# A nanobody against the sensor histidine kinase RcsC

Target, Bacteroidota RcsC (possibly a single domain of it): MRELLFTDFSSSSGGKIYNWAGKTILIAEDTDCSFLYLKTVLRNTAASILWASTGQEAINLVREHKEIDVILMDINMPGISGFEATVGIHSIRPSIPVIAQTAYVHDNEVELCYASGCIDYIPKPIDKNLLLEKLSVFLGAGVPKPQKEISG

Starting nanobody: QVQLQESGGGLVQPGGSLRLSCAASGLTDSIYAMGWFRQAPGKEREFVAMIVASGGRADYADSVKGRFTISRDNGKNTVYLQMDSLKPEDTAVYYCAAREYDEDGRPRGGIYASWGQGTQVTVSS

The predicted pose of the binder on its target:
């Protein structure tokens, strides 16, 4: 194996591998399509995923599951808002980090995110790499992809 | 230190109205949001409403939207909760709380450090 057959720049393009085995992410997202997207973004991280389709369901899951490490909270859900849900969650477990998903970075929505107890926000549409970076603060840093995977 | 004092609770018939007040004193310049919570006997404390100091934007529990209005006194650290169309399920002790920046100027996460003593609201025929 002496010659480089093709330079495989895709293996050097700089993805990160995240290993979040033993970590649990609660996703509060009211639509199946939005949840499926987030689940797909996270599928290679080994994180366990819990899904709440309403803010009240998110509160109930926090009460039932002590293992939740971080919450992605869609602020704009029908029924109770993600702000109300975040307050409710922190009345049960004040230390859980909540990252808000918001379409409106203006109109004081970011201030309400912090006032409800969110530690950070991510604007919609959600960028995969930004999401993984923000989650890594709480779940563990990524490592560069190994290049030897290609030589099979 | 922030101190909070609620007033305005009482007994009211279903469909009636009450106005709660919460006055903040002490180091009030650190307050960036104030809110109302309530607790009925045997239940967990629940969110009712909050308002941010800048711009006056508010959020409400779904169960009170359209019936309750949170507002701030101009130039003062007093918030009000106007409660209209009251129902028996609104019966609770109502607490005021404030959100403060930490010493590094960042929002405090998750915890309301200071609460008022509470004021009883009873909706009963």
């Amino acid at each position: 194996m002496r010659e480089l057959l093709f330079t495989d720049f895709s293996s050097s393009s700089g993805g990160k591998i995240y290993n979040w085995a033993g970590k649990t992410i609660l996703i509060a997202e009211d639509t199946d399509c939005s949840f499926l997207y987030l689940k797909t973004v996270l599928r290679n991280t080994a994180a366990s995923i819990l899904w709440a389709s309403t803010g009240q369901e998110a509160i109930n899951l926090v009460r039932e599951h002590k293992e939740i490490d971080v919450i992605l909270m869609d602020i704009n859900m029908p029924g109770i808002s993600g702000f109300e849900a975040t307050v409710g969650i922190h009345s049960i477990r004040p230390s859980i980090p909540v990252i808000a998903q918001t379409a409106y970075v203006h109109d004081n929505e970011v201030e309400l995110c912090y006032a409800s107890g969110c530690i950070d926000y991510i604007p919609k549409p959600i960028d995969k790499n930004l999401l993984l970076e923000k989650l890594s603060v709480f779940l563990g840093a990524g490592v560069p992809k190994p290049q030897k995977e290609i030589s099979g | 230190q922030v101190q909070l004092q609620e007033s305005g609770g009482g007994l009211v018939q279903p469909g009636g109205s009450l106005r709660l007040s919460c006055a903040a004193s002490g180091l009030t310049d650190s307050i960036y949001a104030m809110g109302w919570f309530r607790q009925a006997p045997g239940k967990e404390r629940e969110f009712v409403a909050m308002i941010v100091a800048s711009g006056g934007r508010a959020d409400y529990a779904d169960s009170v939207k359209g019936r309750f209005t949170i507002s701030r006194d101009n130039g003062k650290n007093t918030v009000y909760l106007q409660m209209d169309s009251l129902k028996p399920e609104d019966t609770a002790v109502y607490y005021c709380a404030a959100r403060e920046y930490d010493e590094d100027g960042r929002p405090r996460g998750g915890i309301y450090a200071s609460w008022g003593q509470g004021t009883q609201v009873t909706v009963s025929s």

The site lay on the target's helical residues around F83–H90 and N108–S116, with adjoining loops at G79–S81, P94 and G117–I119. In the starting design, the nanobody's framework met the target's R63, E84 and V87, CDR2 ran from F83 across to E111, and CDR1 and CDR3 converged on Y114 and A115. Residues are numbered sequentially along each chain, not by an antibody scheme, and mutations always refer to the binder. All structures and effects described here were computed, and none was checked by experiment.

## The CDR3 edge of the site

Y112→I was predicted to destabilize the complex relative to the starting design. The tyrosine had only grazed the target's A115, yet with isoleucine the model could not place the nanobody reliably. So light a contact did not explain the loss, and the ring may have helped hold CDR3 in shape.

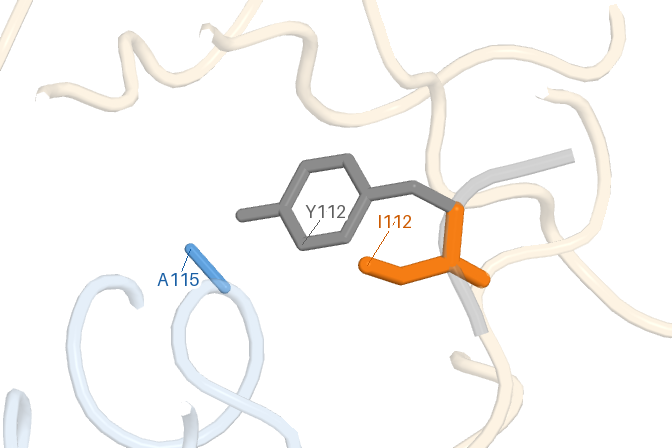
Y112→I near the target's A115, with the old side chain gray, the new one orange and target residues blue. These views use one predicted model apiece and draw its polar contacts as dashes; the text counts only contacts that most of the models share.

G110→S also gave a poorer predicted binder. The glycine had lain just within reach of the target's H90, P94 and G117, and the serine variant had no dependable binding geometry. Glycine permits close approaches and backbone angles that other residues disfavor, and either could have mattered here.

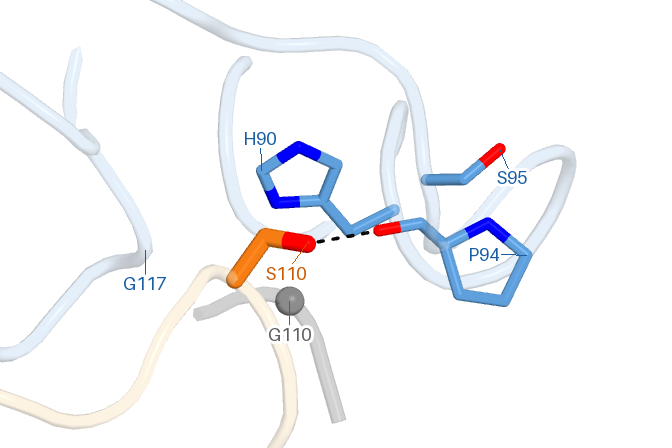
G110→S beside the target's H90, P94 and G117.

With G110→Y, the nanobody was less likely to bind, by the model. An aromatic ring could in principle have stacked against the target's H90 or P94, but the docking was again uncertain. Since both a small and a large side chain had fared poorly, glycine itself seemed to be the requirement, and the starting design was kept.

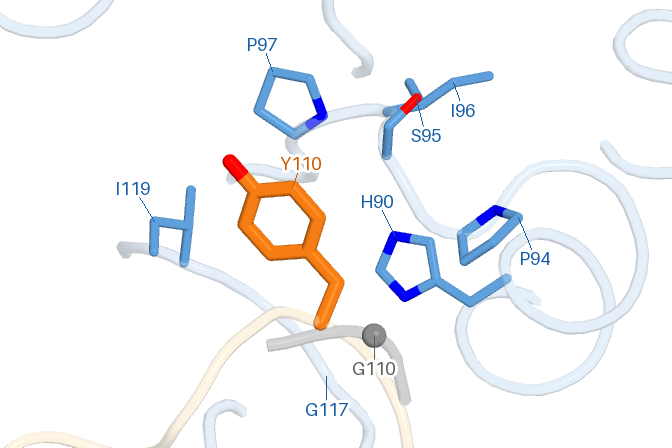
G110→Y among the target's H90, P94, G117 and I119.

## CDR2 and the loops beside it

R57→K was predicted to stabilize the complex greatly, and this variant became the best design so far. The arginine had rested on the target's N108 and L112 and formed a salt bridge with E109, whereas the lysine kept only the N108 contact. Elsewhere, the binder's I111 reached the target's H90, and its Y32 lost touch with A115. These contacts did not account for so large a gain, although a slimmer cation may have let CDR2 settle more easily.

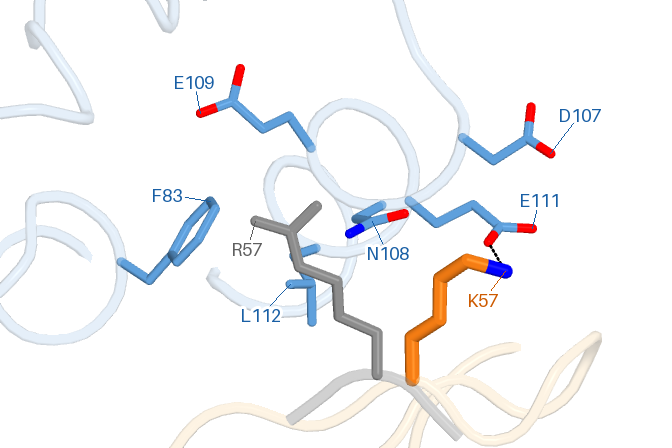
R57→K facing the target's N108, E109 and L112.

V52→I made a much poorer predicted binder than the K57 design. Valine had packed against the target's E111 and L112, and isoleucine kept both while also reaching N108. The extra carbon may have crowded a space that valine already filled, so the added contact did not mean a better fit.

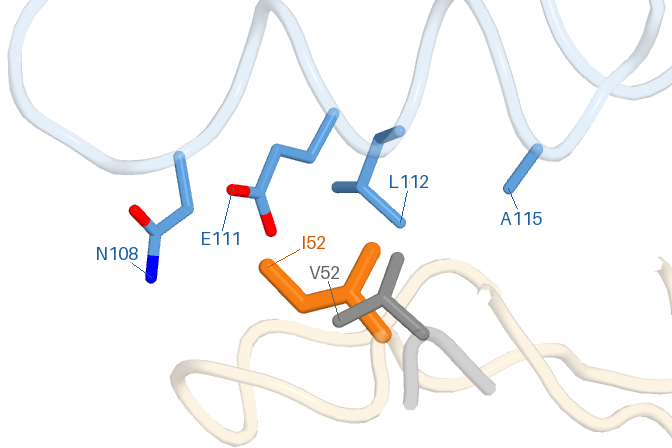
V52→I against the target's N108, E111 and L112.

The pair A33→K + G109→F was far less likely to bind, by the model. The binder's A33 had sat against the target's A115, and its G109 had skimmed G117, C118 and I119. With both enlarged, no reliable complex emerged. A charged lysine at a tight nonpolar contact and a bulky ring in the loop were both plausible causes, and this variant could not separate them.

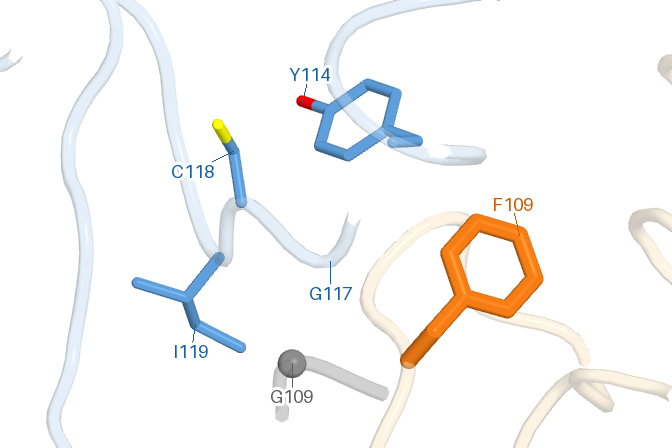
G109→F near the target's G117, C118 and I119, with the variant laid onto the earlier design's pose.

K57→H was predicted to destabilize the complex severely. Lysine had lain against the target's N108, while histidine left the nanobody's placement in doubt. Histidine is shorter, stiffer and mostly uncharged, which may have suited it poorly to this acidic stretch of the target. Charge alone could not be the explanation, however, because arginine had also trailed lysine.

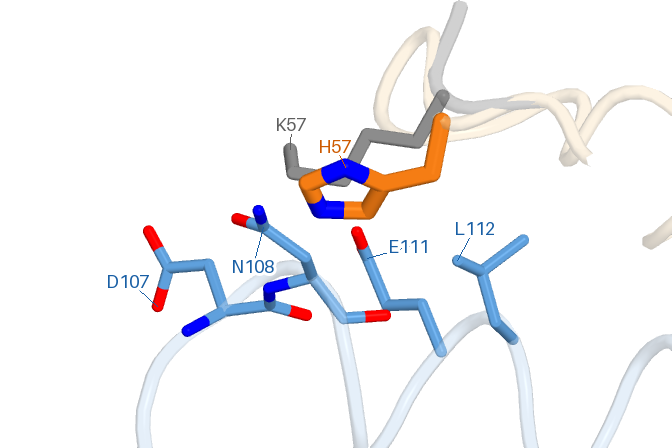
K57→H near the target's D107, N108 and E111, with the variant laid onto the earlier design's pose.

## CDR3 and CDR1 between the target's P94 and A115

Y112→V produced a far poorer predicted binder. In the best design so far, the tyrosine hydrogen-bonded to the backbone of the target's A115, and valine made no lasting contact. The binder's R99 also lost its bond to the backbone of S116, and M50 came off the target's F83. New contacts from the binder's Y32, S54 and K57 evidently did not compensate. Like isoleucine, valine lacked the reach and polar tip of tyrosine.

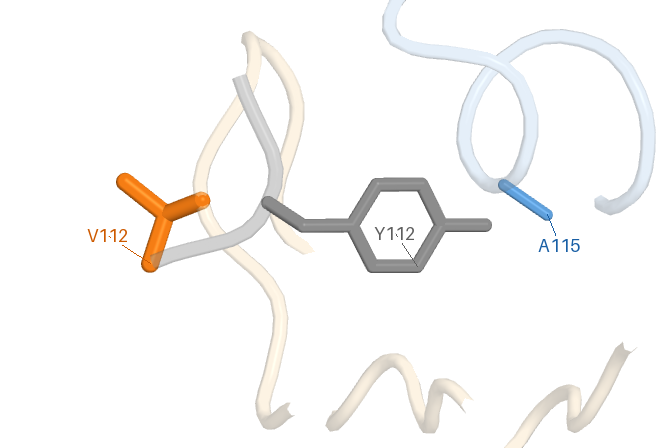
Y112→V near the target's A115.

I111→G was predicted to stabilize the complex, and it joined K57 in the best design so far. Isoleucine had packed on the target's H90 and P94. Glycine gave up that packing and instead made a main-chain hydrogen bond with P94. Removing the side chain probably let CDR3 lie close enough to pair its backbone with the target's.

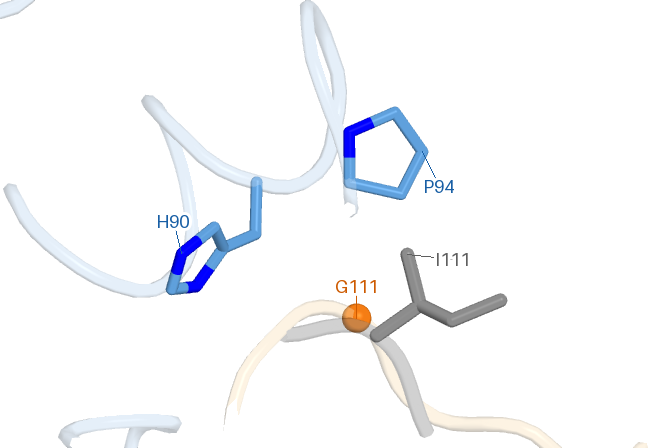
I111→G beside the target's H90 and P94.

After Y32→I, binding was much less likely, by the model. Both residues touched the target's Y114, but the hydrogen bonds nearby shifted. The binder's R99 moved from the backbone of A115 and S116 to that of Y114 and G117, and G110 lost its bond to the target's H90. A branched side chain may have been a poor substitute for a flat ring in supporting this arrangement.

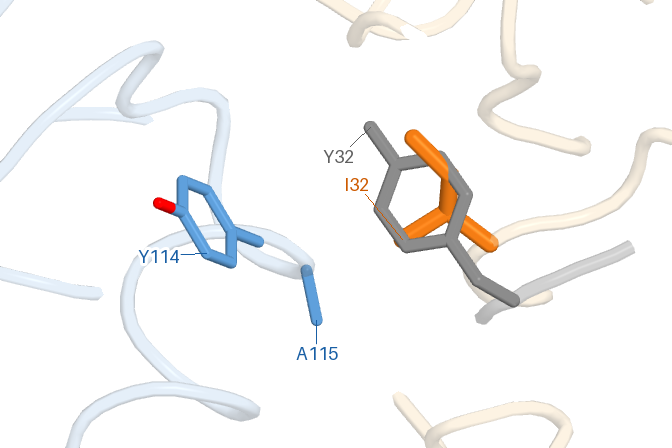
Y32→I against the target's Y114 and A115.

G110→H was predicted to destabilize the complex strongly. By then, the glycine's backbone bonded to the target's H90 and to the main chain of G117. Histidine kept the first bond and added packing on H90 and P94, but the G117 bond disappeared, as did the bond between the binder's G111 and P94. As with serine and tyrosine, a side chain here seemed incompatible with the loop's close approach.

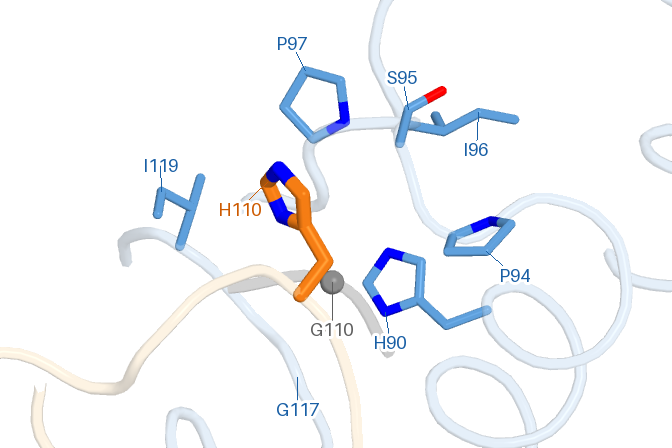
G110→H among the target's H90, P94 and G117.

R99→K + G109→P yielded a better predicted binder, and both mutations were carried forward with K57 and G111. Lysine still packed on the target's A115 but lacked arginine's bonds to the backbone of A115 and S116. Proline rested on I119, which glycine had only brushed, and it may have stiffened CDR3 in a useful shape. The binder's Y32 gained a bond to the target's E111 backbone and a contact with A115, and D59 reached L112. Meanwhile, the binder's V52 left L112, and its S54 and D59 lost their bonds to E111 and S81, respectively. Neither mutation was tried alone, so the gain belonged to the pair.

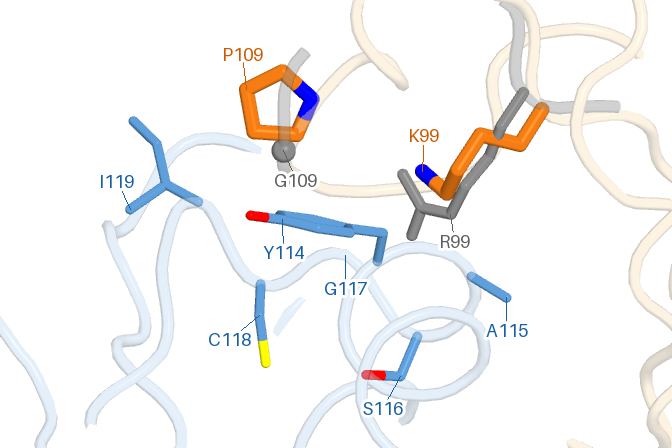
R99→K + G109→P along the target's A115, S116, G117 and I119.

Y112→S left the new design far less likely to bind, by the model. Serine retained a hydroxyl but was apparently too short to replace tyrosine's bond to the target's A115 backbone, and it made no persistent contact. The binder's A33 also came away from A115, M50 from F83, and Y32 from the E111 backbone. CDR2 gained contacts, including a salt bridge from K57 to the target's D107, without rescuing the variant. Neither a small polar residue nor a branched nonpolar one had been able to stand in for this tyrosine.

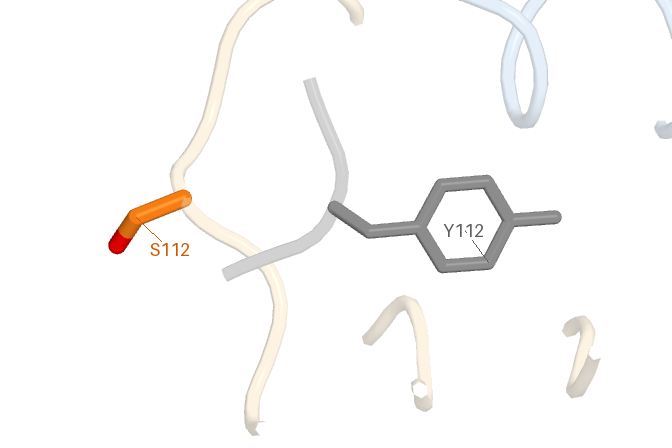
Y112→S, with the old binder laid onto the new pose and no target residue close enough to be drawn.

## CDR1 and CDR2 along the target's E111–S116 helix

A33→L was a much poorer predicted binder than the best design so far. Alanine had packed directly against the target's A115, and with leucine the model found no convincing arrangement. Because leucine is nonpolar, size was the likely problem. This suggested that K33 could have been enough to spoil the earlier double mutant, although it did not clear F109.

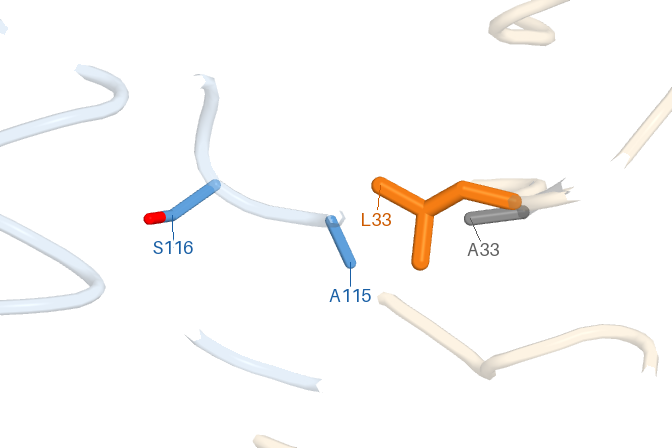
A33→L near the target's A115 and S116, with the variant laid onto the earlier design's pose.

S54→D left the predicted stability of the complex essentially unchanged, and serine was retained. Both residues made only glancing contact with the target's E111. An aspartate near a glutamate might have been repelled, but this position seemed too peripheral for the charge to matter.

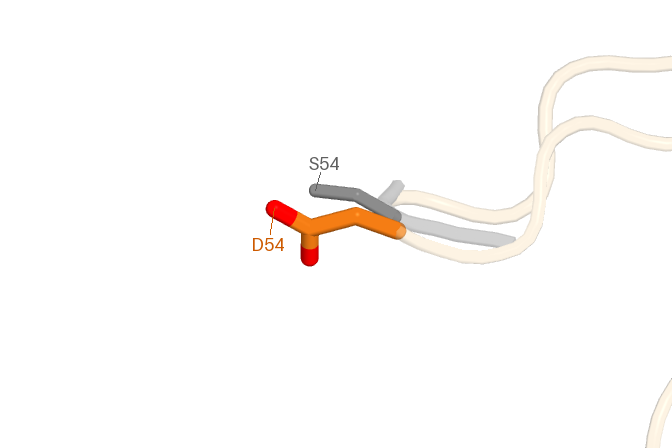
S54→D, with no target residue close enough to be drawn.

D59→I was predicted to destabilize the complex. Isoleucine packed on the target's F83 and L112, as aspartate had, and the binder's S54 regained its bond to E111. However, the binder's M50 lost its contacts with both F83 and L112. Although isoleucine looked well suited to that nonpolar patch, it may simply have displaced the methionine that already covered it.

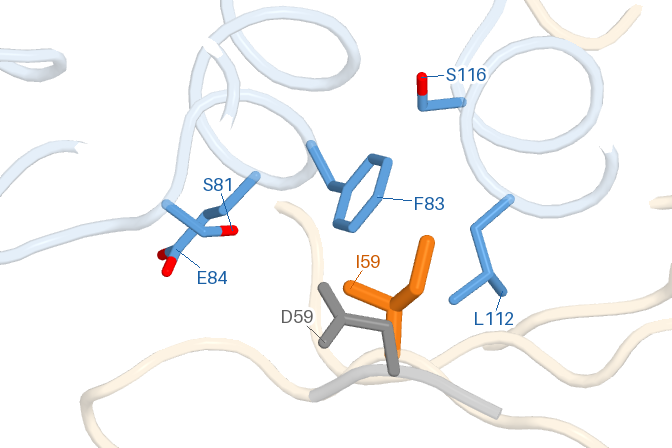
D59→I against the target's F83 and L112.

With Y32→F, the nanobody was about as likely to bind as before, by the model, and tyrosine stayed. Phenylalanine kept the packing on the target's Y114 and A115, and it leaned on E111 where tyrosine had bonded to the backbone. Together with the isoleucine result, this suggested that the ring mattered and the hydroxyl was dispensable.

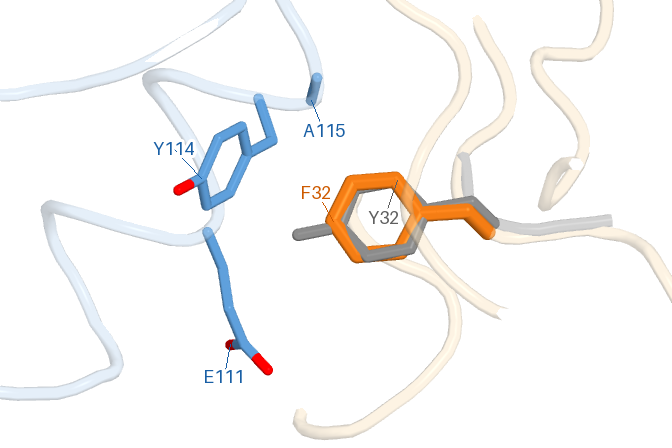
Y32→F against the target's E111, Y114 and A115.

## The whole interface

The best design overall carried R57→K + R99→K + G109→P + I111→G. It was a far better predicted binder than the starting nanobody, and its interface was modelled with confidence.

Final nanobody: QVQLQESGGGLVQPGGSLRLSCAASGLTDSIYAMGWFRQAPGKEREFVAMIVASGGKADYADSVKGRFTISRDNGKNTVYLQMDSLKPEDTAVYYCAAKEYDEDGRPRPGGYASWGQGTQVTVSS

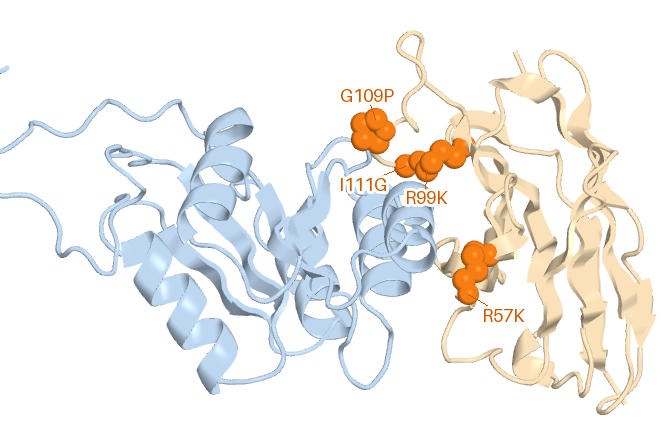
The final complex, with the target pale blue, the binder pale orange and the side chains that differ from the start as orange spheres.

The predictions favored a close fit around the target's Y114 and A115. On the binder, this meant an aromatic ring at 32, a small alanine at 33 and a tyrosine at 112 long enough to bond to the A115 backbone. In CDR3, they favored glycines at 110 and 111, whose main chains paired with the target's G117 and P94. K99 and P109, which packed on the target's A115 and I119, were favored as a pair.

In CDR2, the model preferred lysine at 57 to arginine or histidine, valine at 52 to isoleucine, and aspartate at 59 to isoleucine, with M50 covering the target's F83 and L112. Position 54 accepted serine or aspartate. The framework's F37 and F47 on the target's V87, E44 paired with R63, and D62 bonded to E84 completed the interface, but none was varied, so their preferences remained unknown.

The changes to avoid, by the predictions, were added bulk at binder positions 33 and 52, a side chain at 110, and loss of the rings at 32 and 112. Extra contacts or salt bridges were not reliable signs of improvement, and this surface appeared to reward side chains that let the loops lie close against it.